Designing a nanobody against a Kocuria pyridoxamine 5'-phosphate oxidase family protein

The target, a pyridoxamine 5'-phosphate oxidase family protein from Kocuria, has this sequence: MTDQNPEPAAVLAAFVQRHPGGVLATHPAEGDFPEAAWVNLAVTGSGTIVFATDRRARKALNIGSRPEVSLVVVSGQGQEIQMEALARVLGGSEAEHAADALAIAHGESAEDPAYLCVVGLEPRWMRWVDVETSPPVMEENDL

The starting binder is a 113-residue nanobody: DVQLQASGGGSVQAGGSLRLSCVASQNLDDFTTMGWYRQVPGSQRERVALIEGDKTAYAGSVEGRFTISRDNAKNSIYLQMNNLKPEDSAVYYCRAYGDDIYWGQGTQVTVSS

Modelled complex:
């Protein structure tokens, strides 16, 4: 029997496709403060949430040190997804597929190709928030 | 095994047009992203155009001049190249992403002044 209700991972992927950017938080490789930055997001045809960055950027170095990250994606209309994920630097054909997905979502990257680093996110937990419902919705799922 | 067959290259004068074709050995619905890449000897392959579902993306240097399209009935994607310039001269490759990345053989495009 095919499950016709969307799974939480599918809801997450669809929301990111509609709102392809968010705030990524990483553990600092050095120092004490969590570090947050905007990332442009895409979802590959296989359903993986991805972003690209300069491999010398703090977020890339932090992920190399510790892969646990969080991400907030917002609609601007009262909907929000919060997620926890393991970040992984992609290589080979997987990185090429992800770079294509990012080009589809955001156009050609202005970043230097020599330093381009493509990262995939493996979600482990999410919270869906919708403040436009009555009462507001807040639902949590392990992934 | 997936096979992609690219064709339609040739020589044209600047300002001319060519249409490249890429025929897949199986239904295009088995792939997610398909596209065209090009390579000049001594350089890396560069992305030219992508198609995924109804969405497309183009390299800035070709936007407005090139159009990628798909015909599922013929298991084919196409690249319509208009207003060709000498810098468009390259070997053009089609690519499809499914369970792996599949490349077609190249087809040479040569644009003379």

The site centers on a target helix carrying Ser93, Glu96, His97, Asp100, Ala103 and Ile104. At the start, the binder's Arg47 and Arg95 form salt bridges to its acidic residues, Thr32 and Tyr97 hydrogen-bond to its histidine, and CDR2 lies against Ile104. All structures and outcomes here come from computation, and none has been measured. Numbering runs sequentially along each chain, without an antibody scheme. Every substitution is in the binder, and each design is compared with the incumbent, the best so far.

1. What happens with Thr33His in CDR1 and Glu52Trp in CDR2? Predicted binding is reduced. Thr33 only grazes the target's His97 and Asp100, and Glu52 its Gly45 and Ile104. With the substitutions, no reliable pose emerges. The rings may be too bulky for these spaces, though either could be responsible.

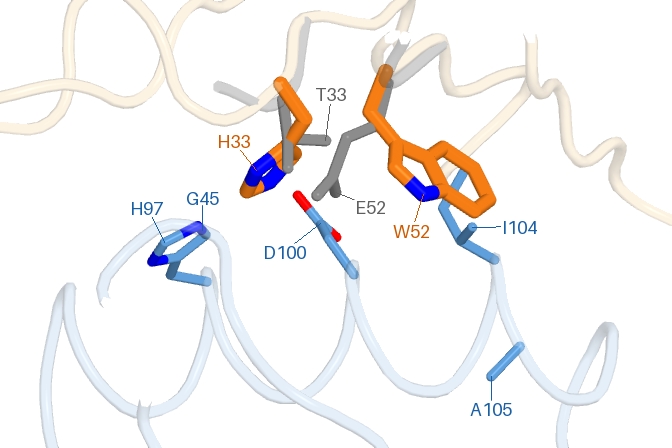
Thr33His and Glu52Trp are overlaid on the earlier pose, with old side chains gray, new ones orange, and target residues, including His97, Asp100 and Ile104, blue. Each close-up shows one of several predicted models, with close polar atoms joined by dashes; the text follows the consensus of the predictions, so the two can differ.

2. How about Thr32Asn in CDR1 with Tyr97Gln in CDR3? The pair is computed to be unfavorable. Both original residues hydrogen-bond to the target's His97, and the tyrosine also packs against it. Amides can hydrogen-bond too, yet the placement becomes uncertain, perhaps because glutamine offers less nonpolar surface.

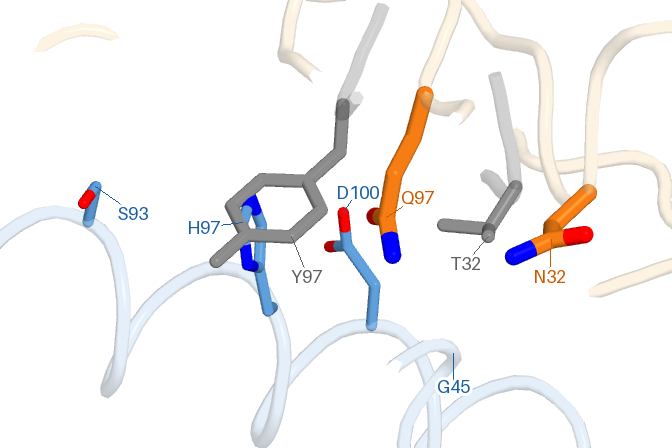
Tyr97Gln and Thr32Asn are shown with the target's Gly45, His97 and Asp100.

3. What follows from Thr33Ser in CDR1 and Arg95His in CDR3? They reduce predicted binding and leave no dependable pose. Thr33 makes little contact, whereas Arg95 forms salt bridges to the target's Glu96 and Asp100. Histidine is shorter and mostly uncharged, so it is the likelier cause.

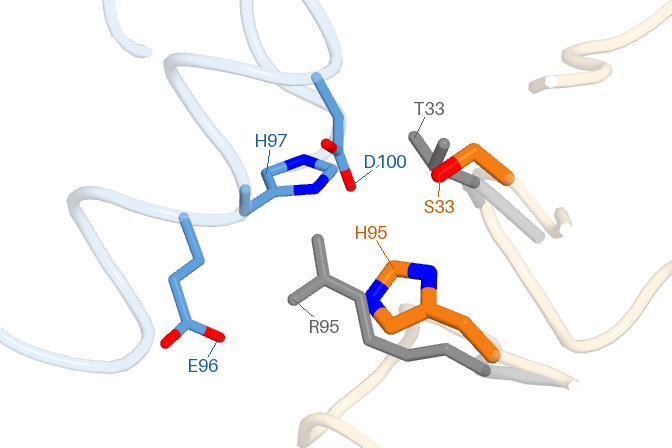
Arg95His and Thr33Ser appear beside the target's Glu96, His97 and Asp100.

4. What do Asp29Phe, Glu52Leu and Tyr97Leu do, one in each CDR? Predicted binding is improved, and this becomes the incumbent. Leu52 packs against the target's Ile104, plausibly a better partner for leucine than for a charged glutamate. Leu97 gives up the tyrosine's hydrogen bond but rests on the target's Glu96 and His97. Position 29 has no stable contact before or after. Elsewhere, the binder's Thr33 and Gly98 backbone gain hydrogen bonds to the target's Asp100 and His97, respectively, while its Tyr37 loses one to Asp100 and its Leu50 leaves Ile104. The credit cannot be divided.

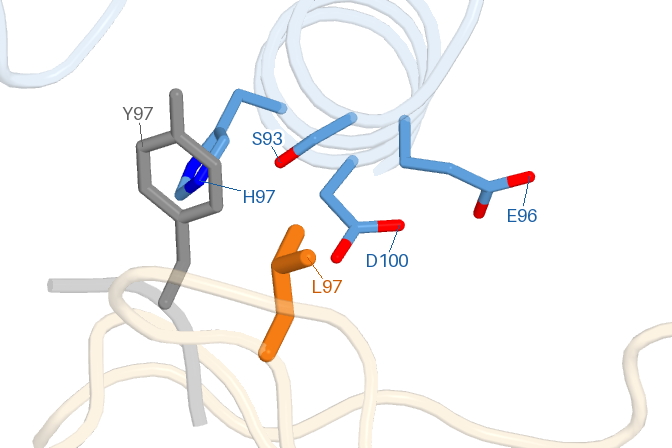
Tyr97Leu is shown with the target's Ser93, Glu96, His97 and Asp100.

5. Where do Tyr58His in CDR2 and Arg95Leu and Gly98Phe in CDR3 lead? Predicted binding is sharply reduced, with no convincing pose. Tyr58 only brushes the target's Glu108, but leucine cannot replace Arg95's salt bridges. Phenylalanine may also distort the backbone through which Gly98 bonds to the target's His97.

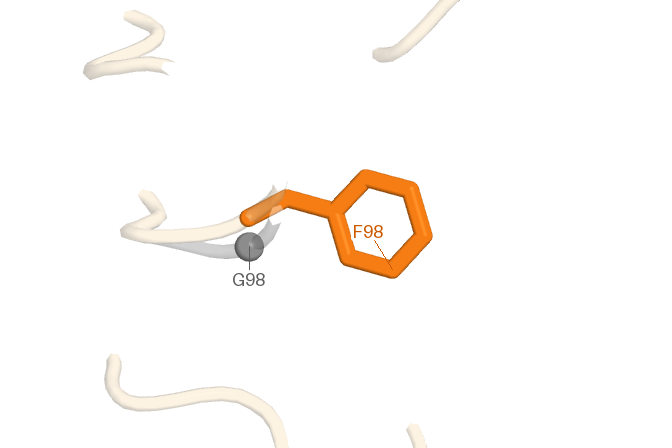
Gly98Phe is overlaid on the earlier pose, with no target residue near enough to draw.

6. How do Lys55Asn in CDR2 and Leu97Arg in CDR3 fare? They are computed to be strongly unfavorable, and the pose is unresolved. Lys55 packs on the target's Ile104, and Leu97 on its Glu96 and His97. Arginine might seem suited to an acidic helix, but nonpolar packing may matter more at this spot.

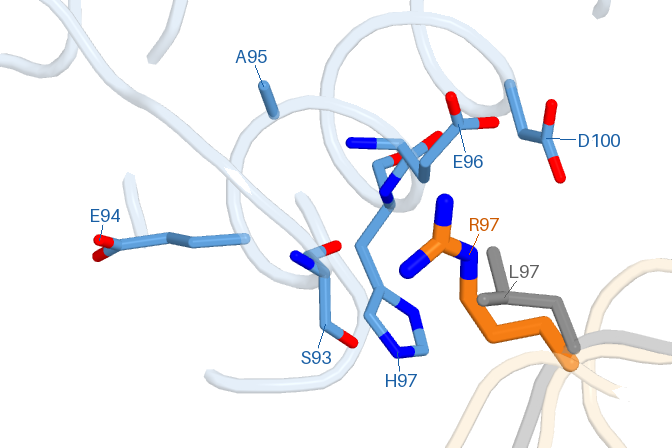
Leu97Arg is overlaid on the earlier pose near the target's Glu96, His97 and Asp100.

7. What comes of Leu50Tyr in CDR2 with Ile101Val in CDR3? Predicted binding is greatly reduced. Leu50 sits against the target's Asp100, and the binder's Ile101 against the target's Ser93 and Glu96. Tyrosine may crowd the first contact, or valine fall short of the second; without a credible pose, the cause stays open.

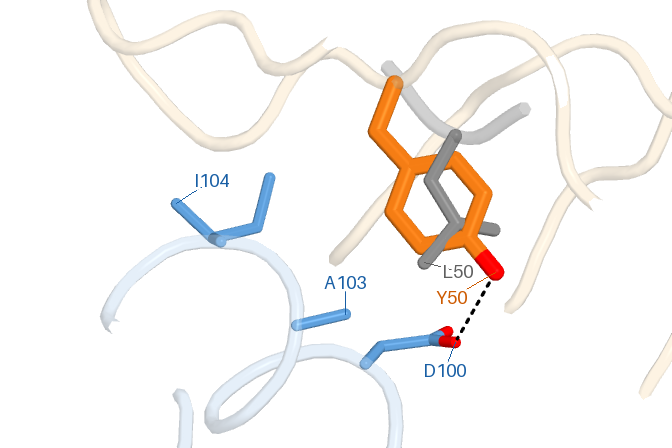
Leu50Tyr is shown beside the target's Asp100, Ala103 and Ile104.

8. What about Thr32Asp and Met34Leu, both in CDR1? This design is computed to be favorable and replaces the incumbent. Thr32 by now only packs on the target's His97; Asp32 keeps that contact and adds a hydrogen bond, for which a carboxylate is a good acceptor. Position 34 has no steady target contact either way, though leucine could help indirectly.

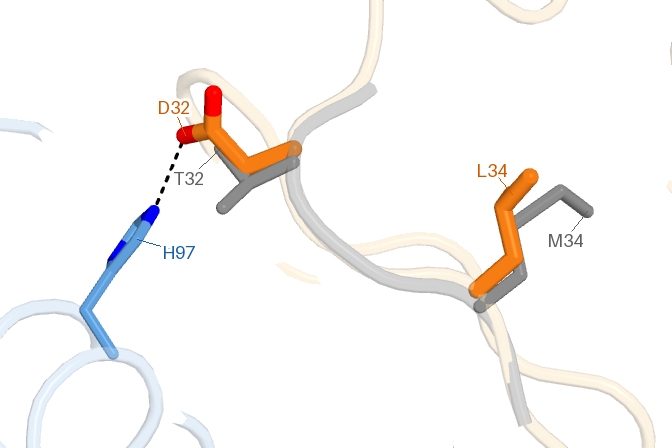
Thr32Asp and Met34Leu are shown with the target's His97.

9. What is the effect of Leu50Phe in CDR2 and Leu97Asp in CDR3? Predicted binding is much reduced, and the binder has no settled position. Phenylalanine needs more room than the leucine lying against the target's Asp100. Aspartate would replace packing on the target's Glu96 and His97 with a negative charge, which the acidic helix may repel.

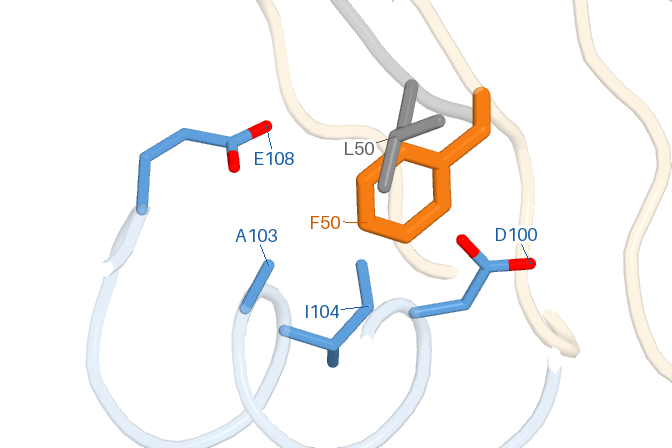
Leu50Phe appears with the target's Asp100, Ala103, Ile104 and Glu108.

10. How does the binder respond to Leu52Met in CDR2 and Asp100Gln in CDR3? Predicted binding is improved, and both are carried forward. The longer Met52 keeps the contact with the target's Ile104 and also reaches its Thr44. Binder position 100 only skims the target's Ser93 before and after, but removing a negative charge near an acidic surface could help. Either substitution may account for the gain.

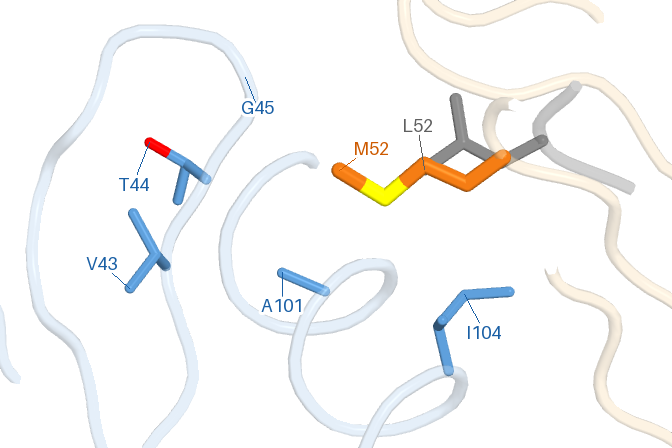
Leu52Met is shown with the target's Thr44, Gly45 and Ile104.

11. What do Leu50Arg in CDR2 and Leu97Thr in CDR3 bring? The result is computed to be highly unfavorable, with no trustworthy pose. Arginine could in principle pair with the target's Asp100, but may not fit where Leu50 packs. Threonine, smaller and more polar than leucine, probably covers the target's Glu96 and His97 less well.

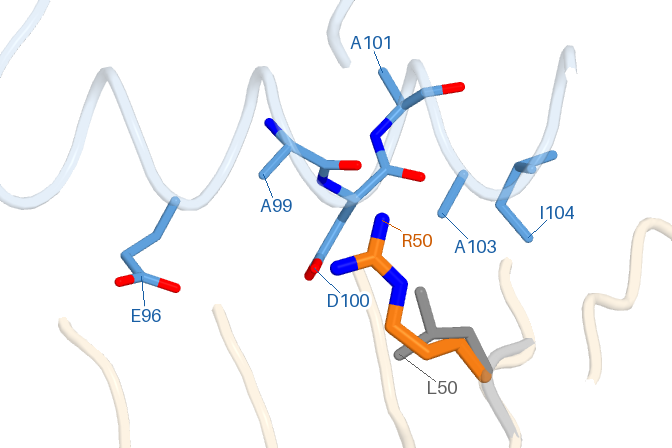
Leu50Arg is overlaid on the earlier pose near the target's Asp100, Ala103 and Ile104.

12. And Leu50His and Thr56Tyr in CDR2, together with Arg95Leu in CDR3? Predicted binding is steeply reduced, and no clear pose is found. Thr56 has only a glancing contact with the target's Ile104. Leu50 and Arg95 both engage the target's Asp100, so disturbing its packing partner and a salt bridge together is the more plausible explanation.

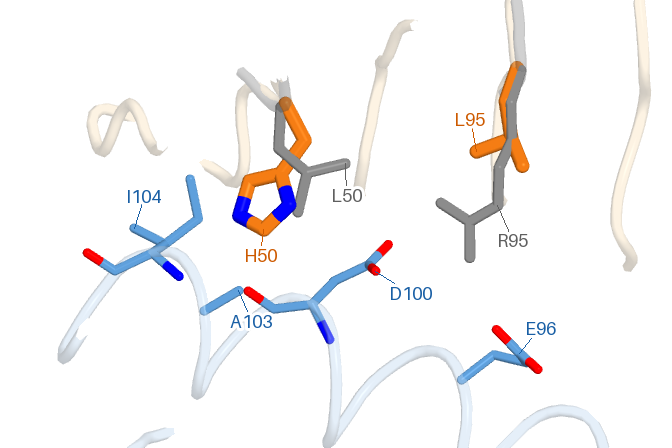
Leu50His and Arg95Leu are overlaid on the earlier pose by the target's Glu96, Asp100 and Ile104.

13. What happens with Thr33Ser in CDR1 and Met52Leu in CDR2? Predicted binding is improved, giving a new incumbent. Ser33 keeps threonine's hydrogen bond to the target's Asp100 without packing against it. Leu52 trades the target's Thr44 for its Asp100 and retains Ile104. The binder's Leu50 regains the target's Ile104, its Leu97 reaches Ser93, and its Gly60 backbone bonds to Glu108. Perhaps the smaller residues let the helix settle better. Serine's tolerance here also points to Arg95His as the problem in design 3.

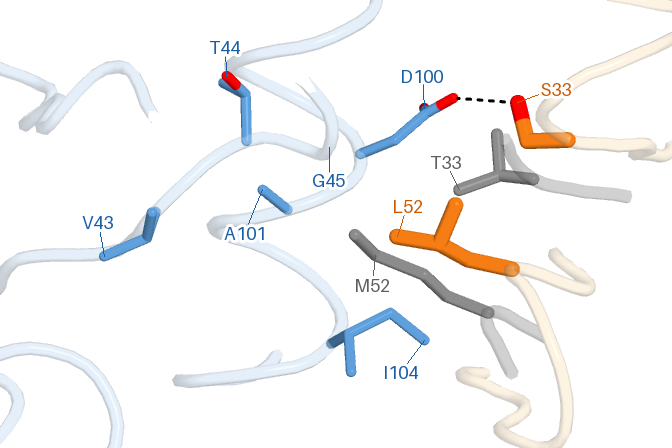
Met52Leu and Thr33Ser are shown with the target's Thr44, Asp100 and Ile104.

14. How do Leu50Asn in CDR2 and Leu97Ile in CDR3 compare? They are computed to be markedly unfavorable, leaving the pose in doubt. Polar asparagine is probably a poor substitute against the target's Asp100 and Ile104. Isoleucine branches nearer the backbone than leucine and may fit Ser93, Glu96 and His97 on the target less well.

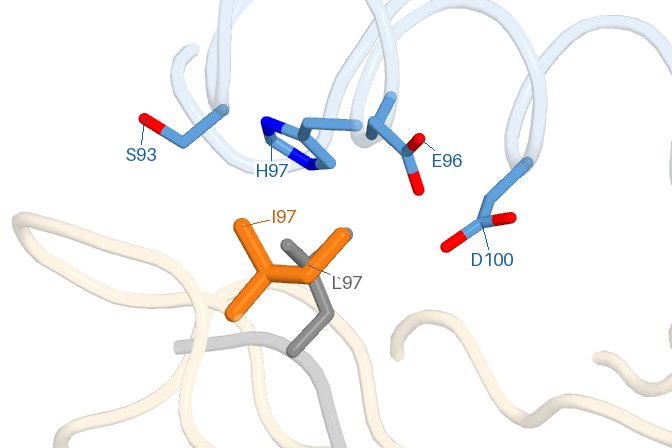
Leu97Ile appears beside the target's Ser93, Glu96, His97 and Asp100.

15. What results from Leu52Asp in CDR2 and Leu97Arg in CDR3? Predicted binding is reduced by a wide margin, with no secure pose. Aspartate would put a negative charge where Leu52 meets the target's Asp100 and Ile104, while arginine displaces the leucine covering its Ser93, Glu96 and His97. Both contacts seem to prefer nonpolar side chains.

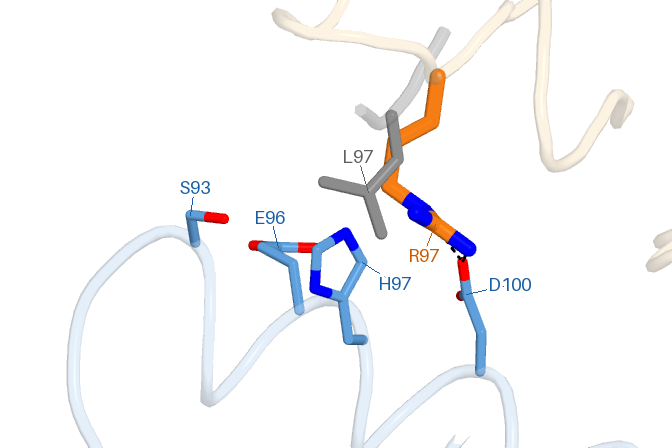
Leu97Arg is shown with the target's Ser93, Glu96, His97 and Asp100.

Design 13 is the best overall, with a confidently modelled interface and predicted binding greatly improved over the start. It carries Asp29Phe, Thr32Asp, Thr33Ser, Met34Leu, Glu52Leu, Tyr97Leu and Asp100Gln.

Its sequence is: DVQLQASGGGSVQAGGSLRLSCVASQNLFDFDSLGWYRQVPGSQRERVALILGDKTAYAGSVEGRFTISRDNAKNSIYLQMNNLKPEDSAVYYCRALGDQIYWGQGTQVTVSS

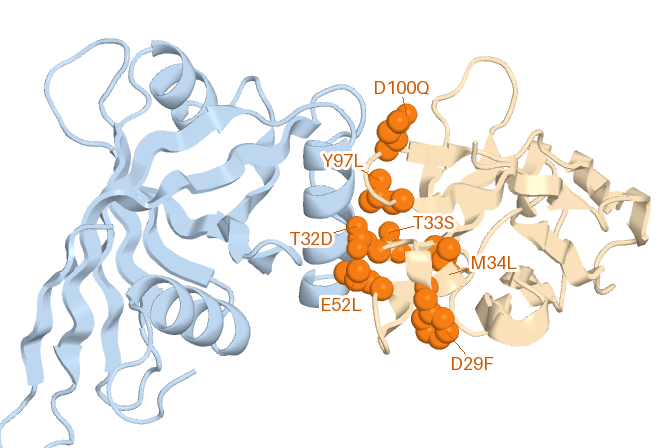
The final complex shows the target in pale blue and the binder in pale orange, with side chains that differ from the start as orange spheres.

What, then, does this target want? The predictions favor positive charge at binder positions 47 and 95, where arginines pair with the target's Asp100 and, from position 95, Glu96. They favor small hydrogen-bonding residues in CDR1: Asp32 for the target's His97 and Ser33 for its Asp100. They also favor aliphatic packing along the helix, with the binder's Leu50 and Leu52 against the target's Asp100 and Ile104, and its Leu97 and Ile101 against Ser93 and Glu96. Methionine also serves at position 52.

The predictions argue against replacing Arg95, Leu50 or Leu97, against tryptophan or an acidic residue at 52, and against histidine at 33. Because substitutions always come in groups, these cautions are inferences, best supported at positions 50, 95 and 97, where the pattern repeats.